# Fitting a minibinder to a RES domain protein from Marinovum algicola

A surface that mixes small nonpolar side chains with arginines poses a double problem. Its nonpolar patches offer little depth in which to bury a partner, while its arginines bring charged tips that need water or hydrogen-bond acceptors. Such is the largely helical site considered here, on a RES domain-containing protein from *Marinovum algicola*. All structures and outcomes below are predictions, with no measured affinity behind them.

Target sequence: MRSAGLLANWFDLEESDRAQFERWHNHEHVRERLEVPGFTHARRYSAVGPSRPGQGWLMIYAADTLQVFASDAYAARRAAPTSATIAARPLLRRMTRTAYDIQEGFGAGHGGFLCVVRADSSGTSAQQLDTLRSVAYGLRNLPDVASWQLGVPDSAVTHYSETDKAATYPCALYIDTTDPDNLNQLADGVRMRPGGSSITVDLFRLTFMMSRDDF

Starting minibinder: MIFERLLDDGKTHVIYVDDDGNRVYLYIDDDGNYVLKFINSSGKESYEIFKTKKELLDWLMPPI

In silico complex, binder last:
Amino acid sequence: MRSAGLLANWFDLEESDRAQFERWHNHEHVRERLEVPGFTHARRYSAVGPSRPGQGWLMIYAADTLQVFASDAYAARRAAPTSATIAARPLLRRMTRTAYDIQEGFGAGHGGFLCVVRADSSGTSAQQLDTLRSVAYGLRNLPDVASWQLGVPDSAVTHYSETDKAATYPCALYIDTTDPDNLNQLADGVRMRPGGSSITVDLFRLTFMMSRDDF
Amino acid sequence: MIFERLLDDGKTHVIYVDDDGNRVYLYIDDDGNYVLKFINSSGKESYEIFKTKKELLDWLMPPI
């Protein structure tokens, strides 16, 4: 994977808000973010099956490096929101976000499905990474796993303002897969590995993507 | 910031309108609070209310 920075936004969306959200997100907002130097592509997902509060949707921005998310250019764009962006703010419910440094990966493709594995945040970063590497290294021989990326959160880059309180964010493993029929089996296999009772596994289907090169 | 200039005239401003009837207004209320009023396509109202201009401007920096 060539993009070493990843910004994940997790949220819920009411069905009645979907049309306004998609008009803004698909037609204006994602392109606006990708125009910031160093952003490379974006992927948006909706949860497969029941989801926990705040976990119904996942928006990923990828960037050349983690530091793109702390850049003056990105800060300047955030400081000048469009009126449509202001109107969209209350639609993204229970939103949380994390910026990651992608330290390790396998493969280069993105699948139509994503399995996100988050470590127990109570452990040290080293303990979290050991657990997630154990999961990740077992995936290399599965034909439907297109790629995986291992991310280490950075709280300083994650926070933009005084209202973004420092919270402990776990390391995460992002697993791209191509076969929807095997998605639950993949999730079960992830949970069966050492430390599986202390990790969180969430399953997603791709709904939208855009690359900086598309425009 | 464009929104800073809008707050200085003391009037209600229409920040956003779309073809579905979603709307956002910005004004200062009788108590001196800064108010963003959201009205969705079915007419449901919601509000974000800030005691200071700084709190409003900080909120306007989206995490998204």

In the starting model, the binder's Phe3, Ile15, Tyr16, Val24, Phe38 and Leu60 cover the target helix running from Ser83 to Pro90. The binder's tail ends in Pro63 and Ile64, which reach toward the target's Trp24, Leu92, Met95 and Tyr160.

Substitutions always refer to the binder, and any residue numbered above 64 belongs to the target. Each variant is made from the current lead, initially the starting design, and compared with it.

## Leu36Phe + Phe38Met

Predicted affinity falls with Leu36Phe + Phe38Met. Leu36 only grazes the target's Ile86, whereas phenylalanine packs against both Ile86 and Pro90. Next to it on the sheet, Met38 keeps the old ring's contact with Pro90 but gives up Ala87. Binder Ile15 also loses its backbone hydrogen bond to Ser83, and Leu60 leaves Ile86. Moving the aromatic ring appears to disturb the fit along the helix.

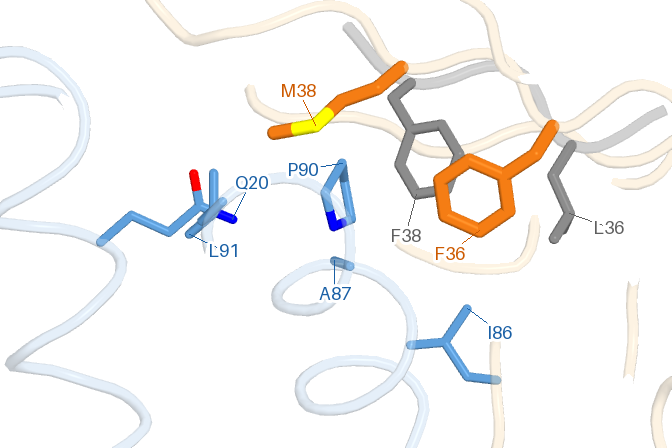
Leu36Phe + Phe38Met near the target's Ile86, Ala87 and Pro90, with old side chains in gray, new ones in orange and target residues in blue. Only one of the repeated predictions is pictured each time, with dashes for its possible hydrogen bonds; the text counts only contacts that most of the models share.

## Asp18Asn + Met61Phe

The calculation strongly disfavors Asp18Asn + Met61Phe and finds no reliable binding arrangement. Asp18 lies at the fringe, hardly meeting the target's Gln20, while Met61 rests against Arg78 and Ala79. A rigid ring may fit there less easily than a flexible chain, although the lost charge at position 18 could also matter.

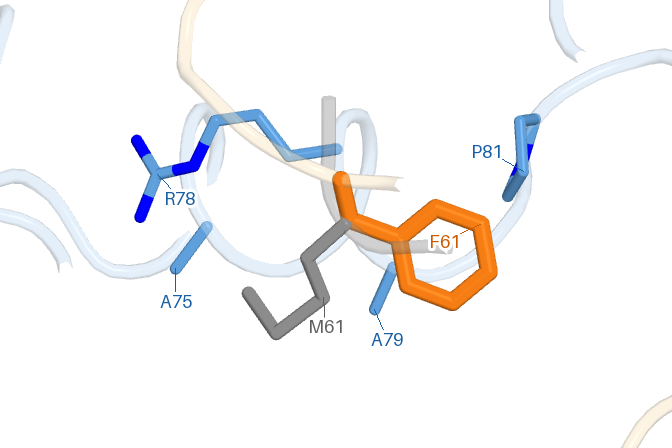
Met61Phe beside the target's Ala75, Arg78, Ala79 and Pro81.

## Tyr16Phe + Ile64Lys

Tyr16Phe + Ile64Lys is expected to reduce affinity sharply, and the complex cannot be modelled with confidence. The first substitution removes only a hydroxyl from the ring covering Ser83, Ala84 and Ala87. The second puts a positive charge where isoleucine packs against the target's Trp24, Leu92 and Met95 and makes a backbone hydrogen bond with its Arg33. That greasy, arginine-bordered setting seems a poor home for lysine.

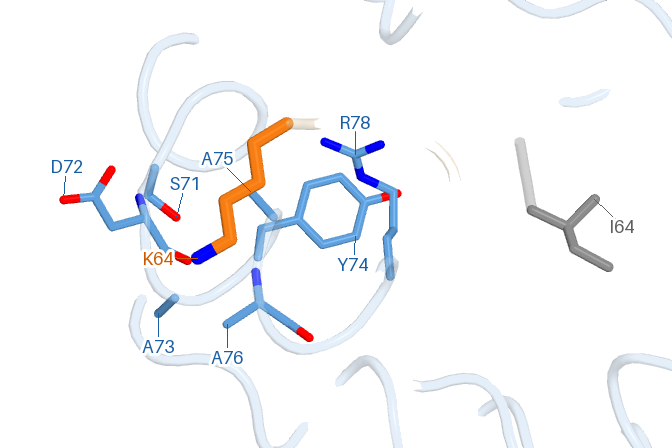
Ile64Lys, with the variant laid onto the earlier design's pose, near the target's Tyr74, Ala75 and Arg78.

## Ile15Gln + Trp59Asp

With Ile15Gln + Trp59Asp, predicted binding is greatly reduced, leaving no dependable model of the complex. In the current lead, Ile15 packs on Ile86 and Trp59 lies against Arg89, and each also makes a backbone hydrogen bond to the target. Aspartate could in principle pair with arginine, but it cannot replace the broad face of an indole. Removing two large hydrophobic groups may also weaken the binder's own fold.

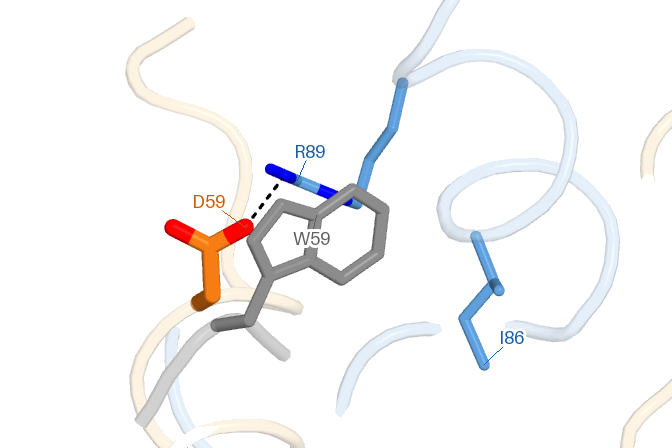
Trp59Asp next to the target's Ile86 and Arg89.

## Tyr16Phe + Ile64Glu

Tyr16Phe + Ile64Glu lowers predicted affinity. Phe16 keeps all of tyrosine's packing partners. Glu64 abandons the target's Trp24, Leu92 and Met95, instead touching Tyr74, forming a salt bridge with Arg97 and hydrogen-bonding to Tyr160, while its backbone bonds to the target's His29. Polar partners must be stripped of water before they can pair, so these links may not repay the lost hydrophobic burial.

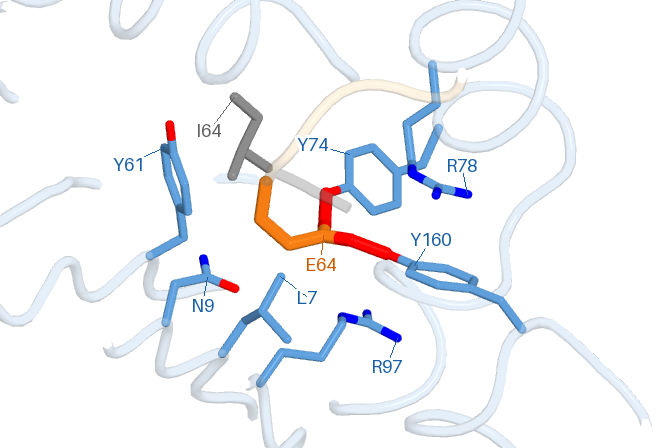
Ile64Glu among the target's Tyr74, Arg78, Arg97 and Tyr160.

## Asp20Asn + Ile64Ala

Asp20Asn + Ile64Ala is disfavored by the calculation. Neutralizing binder Asp20 removes its salt bridge with the target's Arg23. Alanine, with only a methyl group, just brushes Met95 and no longer reaches the target's Trp24 or Leu92. Either loss could explain the result, and a new contact between binder Met1 and Ala80 does not make up for them.

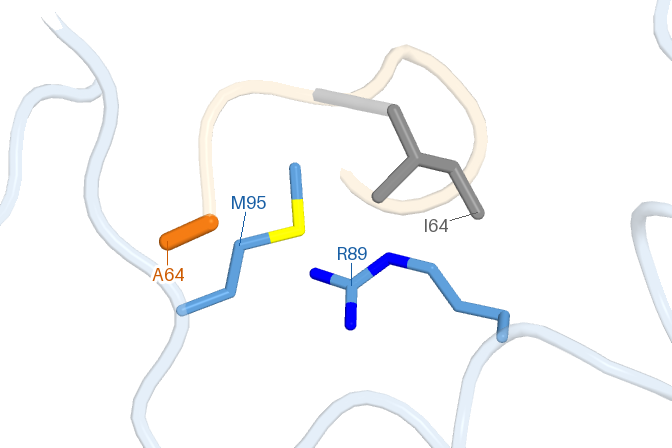
Ile64Ala near the target's Arg89 and Met95, with the old binder laid onto the new pose.

## Ile15His + Ile64Met

Predicted affinity drops steeply for Ile15His + Ile64Met, and the binder's placement becomes uncertain. Histidine brings a polar ring to the spot where Ile15 meets Ile86. Methionine keeps the tail hydrophobic but trades a compact branch for a longer, more mobile chain. Position 15 is a plausible culprit, since glutamine there also accompanies a large predicted loss, but neither variant isolates it.

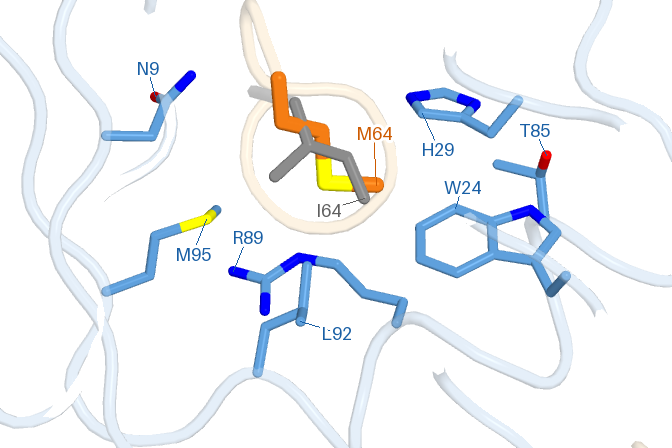
Ile64Met among the target's Trp24, His29, Leu92 and Met95.

## Leu36Asn + Pro63Phe

For Leu36Asn + Pro63Phe, the predicted loss of binding is large, and no convincing complex emerges. Pro63 fits against Arg89, Met95 and Tyr160, with a backbone hydrogen bond to Arg97. Phenylalanine adds bulk and releases proline's restraint on the backbone. Leu36 has little contact with the target, so any harm from asparagine may come through the binder's own packing.

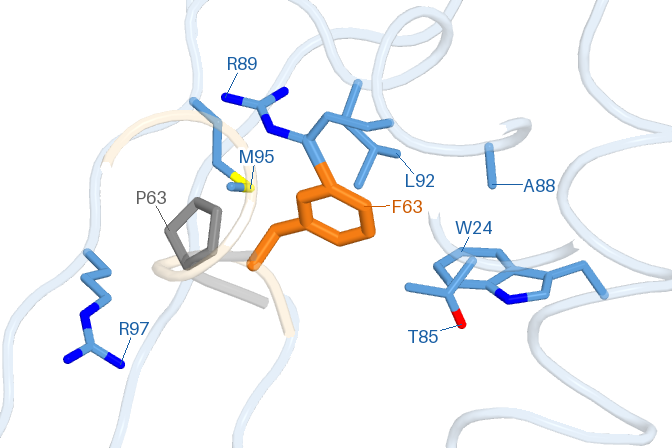
Pro63Phe near the target's Trp24, Arg89, Met95 and Arg97.

## Leu36Lys + Pro63Phe

Leu36Lys + Pro63Phe is also heavily disfavored by the calculation, again without a trustworthy pose. Lysine places a charge near the nonpolar Ile86, and the tail once more loses its proline. The shared phenylalanine invites suspicion, but both variants also replace Leu36 with a polar residue, so the two explanations remain entangled.

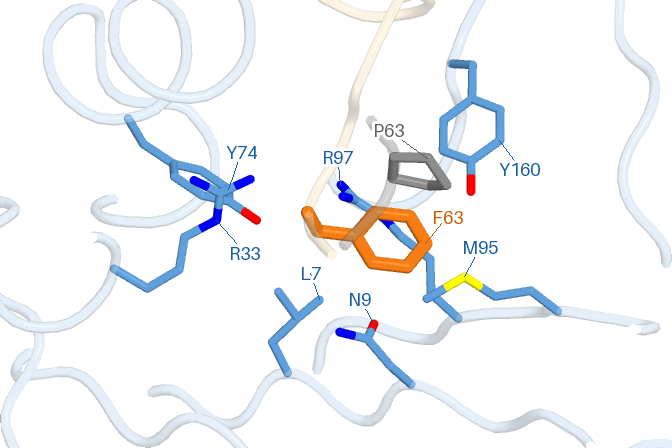
Pro63Phe near the target's Tyr74, Met95, Arg97 and Tyr160.

## Tyr16Leu + Phe38Val

Predicted binding is much reduced by Tyr16Leu + Phe38Val, and the model settles on no clear arrangement. The two original rings together span Ser83, Ala84, Ala87 and Pro90. These small target residues extend very little from their helix, so shorter aliphatic side chains probably leave the surface poorly covered.

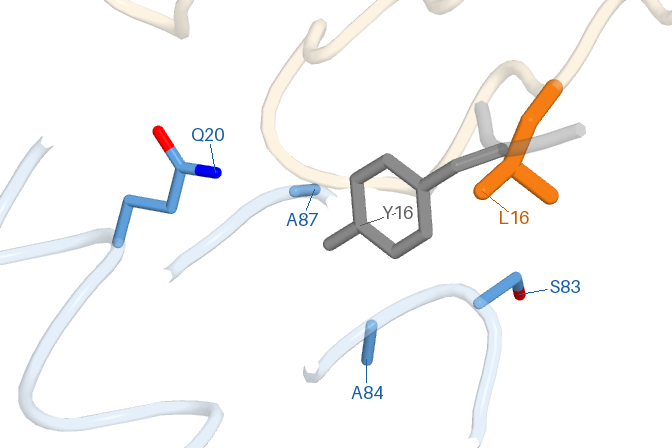
Tyr16Leu, with the variant laid onto the earlier design's pose, beside the target's Ser83, Ala84 and Ala87.

## Tyr16Phe + Pro63Arg

Tyr16Phe + Pro63Arg is expected to reduce affinity. Phe16 again preserves the ring's contacts. Arg63 retains Met95, Tyr160 and the backbone bond to Arg97, loses Arg89, and adds a salt bridge with Asp164 and a backbone bond to Tyr160. The contacts alone do not explain the decline. A looser tail may contribute, and the missing hydroxyl at position 16 cannot be ruled out.

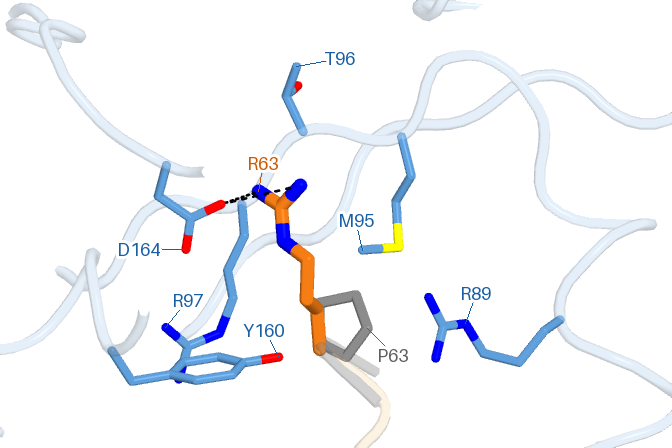
Pro63Arg with the target's Met95, Arg97, Tyr160 and Asp164.

## Asp20Val + Leu60Lys

Predicted affinity declines with Asp20Val + Leu60Lys. Valine cannot keep the salt bridge to the target's Arg23, although binder Asp19 takes over that pairing. Lys60 leaves Ile86 and only skims Arg78 and Ala79. With the ion pair replaced, the loss of a hydrophobic side chain at position 60 is the likelier cause.

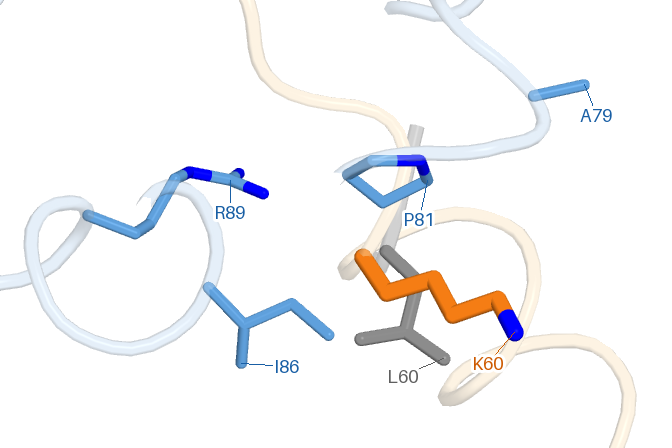
Leu60Lys near the target's Ala79, Pro81, Ile86 and Arg89.

## Asn22Gln + Leu60Ser

The pair Asn22Gln + Leu60Ser reduces predicted binding. Glutamine, one methylene longer than asparagine, keeps its contact with the target's Gln20 and adds a hydrogen bond to it. Serine is too small to pack on Ile86 as leucine does. This again suggests a need for nonpolar bulk at position 60. The starting design remains the current lead.

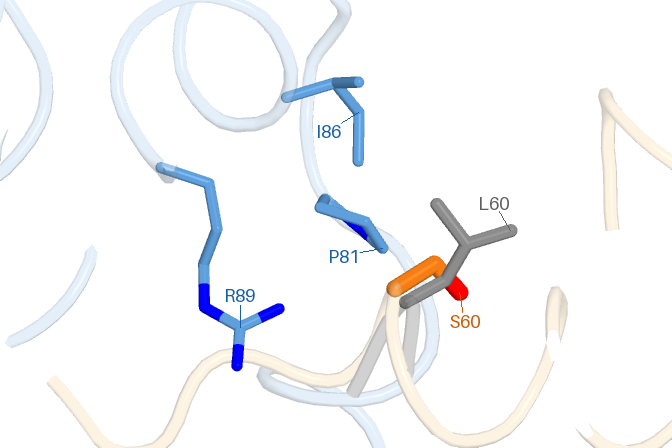
Leu60Ser facing the target's Pro81, Ile86 and Arg89.

## Asn22Val + Pro62Met

Predicted affinity rises with Asn22Val + Pro62Met. Valine packs against the target's Gln20, as asparagine does. Met62 gives up proline's contacts with Pro81 and Thr85 and makes a backbone hydrogen bond to Arg89. Elsewhere, binder Phe38 reaches Ile86, and binder Asn40 and Ser41 hydrogen-bond to the target's Asp17 and Gln20, respectively. Ile15 loses its bond to Ser83, and Pro63 leaves Met95.

Replacing this proline frees the backbone and restores an amide hydrogen, which may let the tail settle differently, though the gain belongs to the pair. Both substitutions are carried forward in the current lead.

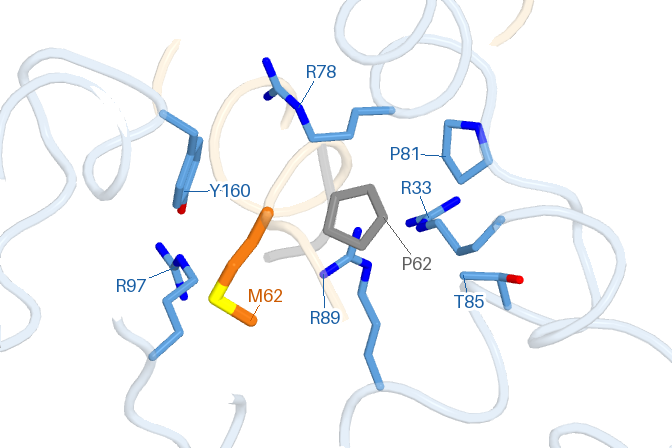
Pro62Met near the target's Pro81, Thr85, Arg89 and Tyr160.

## Leu60Met + Ile64Val

Predicted binding is essentially unchanged by Leu60Met + Ile64Val. Met60 keeps the backbone bond to Arg89 that Leu60 now makes, but loses Ile86, and binder Trp59 loses its own bond to Arg89. Val64 drops Thr85 while retaining the target's Trp24, Arg89 and Met95 and a backbone bond to its His29. Keeping hydrophobic character seems to matter more than keeping every contact. The current lead stands.

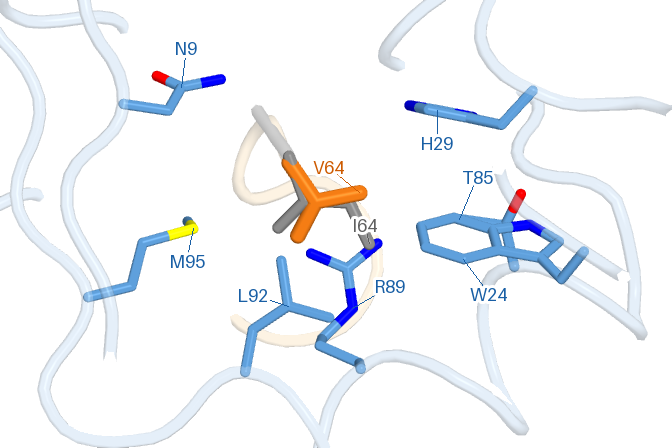
Ile64Val among the target's Trp24, His29, Arg89 and Met95.

## Leu60Asp + Pro63Leu

The calculation disfavors Leu60Asp + Pro63Leu. Asp60 touches Pro81 in place of Ile86 and loses the backbone bond to Arg89, as does binder Met62. Leu63 lies against Thr85 and Arg89, away from proline's partners in the current lead, Arg78, Arg97 and Tyr160. The tail appears to shift, and a new backbone bond from Met61 to Arg78 does not compensate.

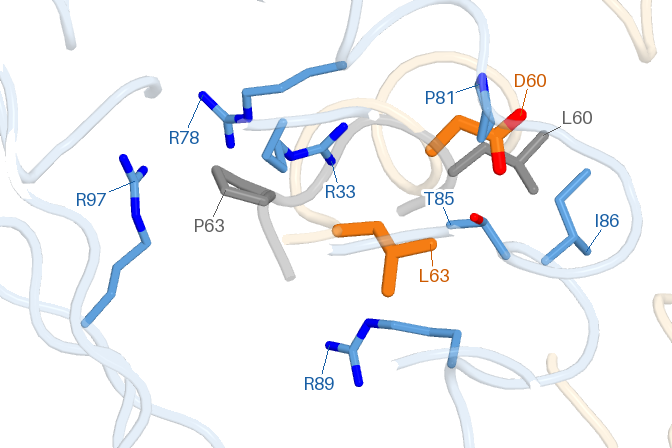
Leu60Asp + Pro63Leu near the target's Pro81, Thr85, Ile86 and Arg89.

## Val22Arg + Met61Gln

Val22Arg + Met61Gln is expected to enhance affinity. Arg22 adds a hydrogen bond to the packing that valine makes with the target's Gln20, despite sitting close to the like charge of the target's Arg23. Gln61 retains methionine's contact with Ala79, packs on Arg78 and forms a backbone hydrogen bond with it. Binder Asp58 gains a backbone bond to Tyr160 and Ile64 reaches Leu92, while Phe38 lets go of Ile86 and Ala87 and Asn40 loses its bond to the target's Asp17.

Long, flexible side chains with polar tips may suit these two positions because they can pack while leaving their ends hydrated or hydrogen-bonded. Their separate contributions are unknown. This variant becomes the current lead.

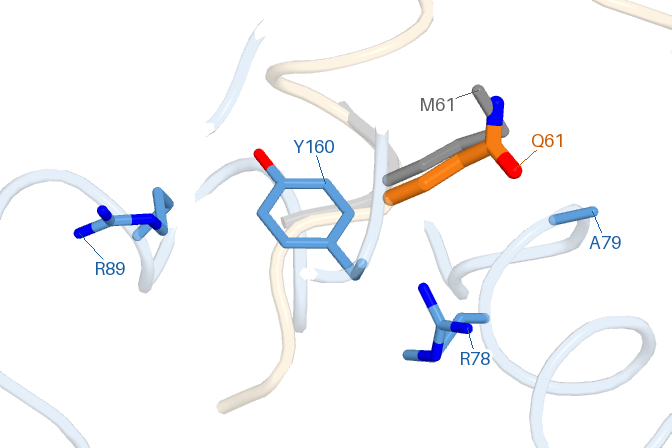
Met61Gln beside the target's Arg78, Ala79, Arg89 and Tyr160.

## Asp20Glu + Leu60Met

Asp20Glu + Leu60Met leaves predicted affinity about where it is. Binder Asp20 now scarcely reaches the target's Arg23, and the longer glutamate restores the salt bridge. Met60 packs on Ile86 as leucine does, and Ile15 trades packing on Ser83 for a backbone bond. The ion pair may simply be too exposed to add much. Neither substitution is kept.

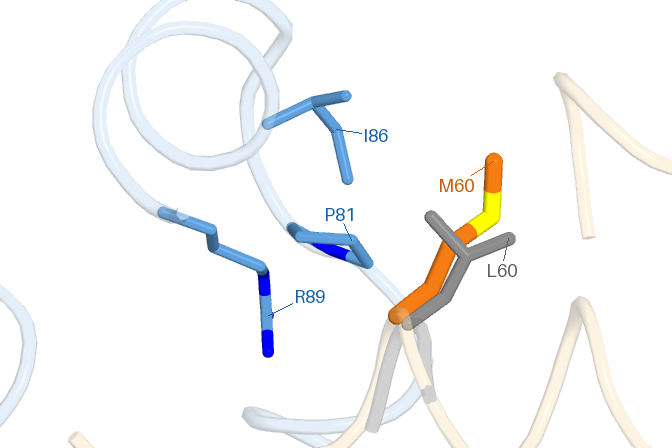
Leu60Met next to the target's Pro81, Ile86 and Arg89.

## What the target asks of a binder

The best design carries Asn22Arg + Met61Gln + Pro62Met relative to the start. Its predicted binding is greatly improved, and its interface is modelled with confidence.

Final sequence: MIFERLLDDGKTHVIYVDDDGRRVYLYIDDDGNYVLKFINSSGKESYEIFKTKKELLDWLQMPI

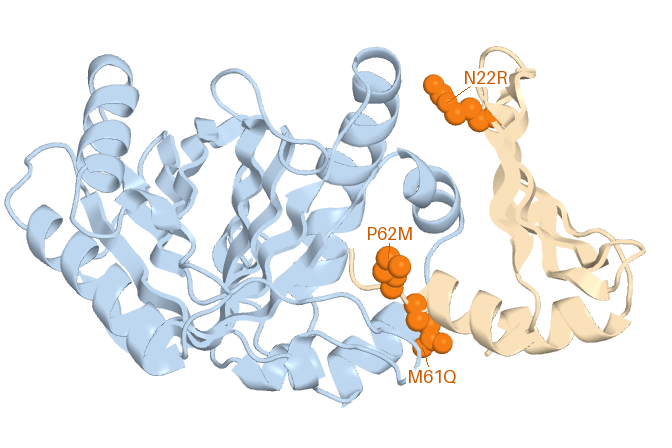
The whole final complex, with the target in pale blue, the binder in pale orange and the side chains that differ from the start as orange spheres.

Because substitutions come in pairs, preferences at single positions are inferences. The predictions favor broad hydrophobic cover over the target's Ser83 to Pro90 helix: aromatic rings at binder positions 16 and 38, isoleucine at 15, and leucine or methionine at 60. They also favor keeping Trp59 against Arg89 and Leu36 in the sheet.

In the tail, the calculations prefer glutamine at 61 beside Arg78 and Ala79, and methionine at 62, which in the final model packs on Arg89, Met95 and Tyr160. Proline is favored at 63. Position 64 is best served by isoleucine or valine against the target's Trp24 and Met95. Across the interface, arginine at 22 suits the target's Gln20.

The predictions argue against polar or charged residues at binder positions 15, 36, 59 and 60, smaller aliphatic residues in place of the rings at 16 and 38, and a charged or very small side chain at 64. No variant that gains a salt bridge improves predicted binding, so the models favor securing nonpolar packing first and placing flexible polar groups around it.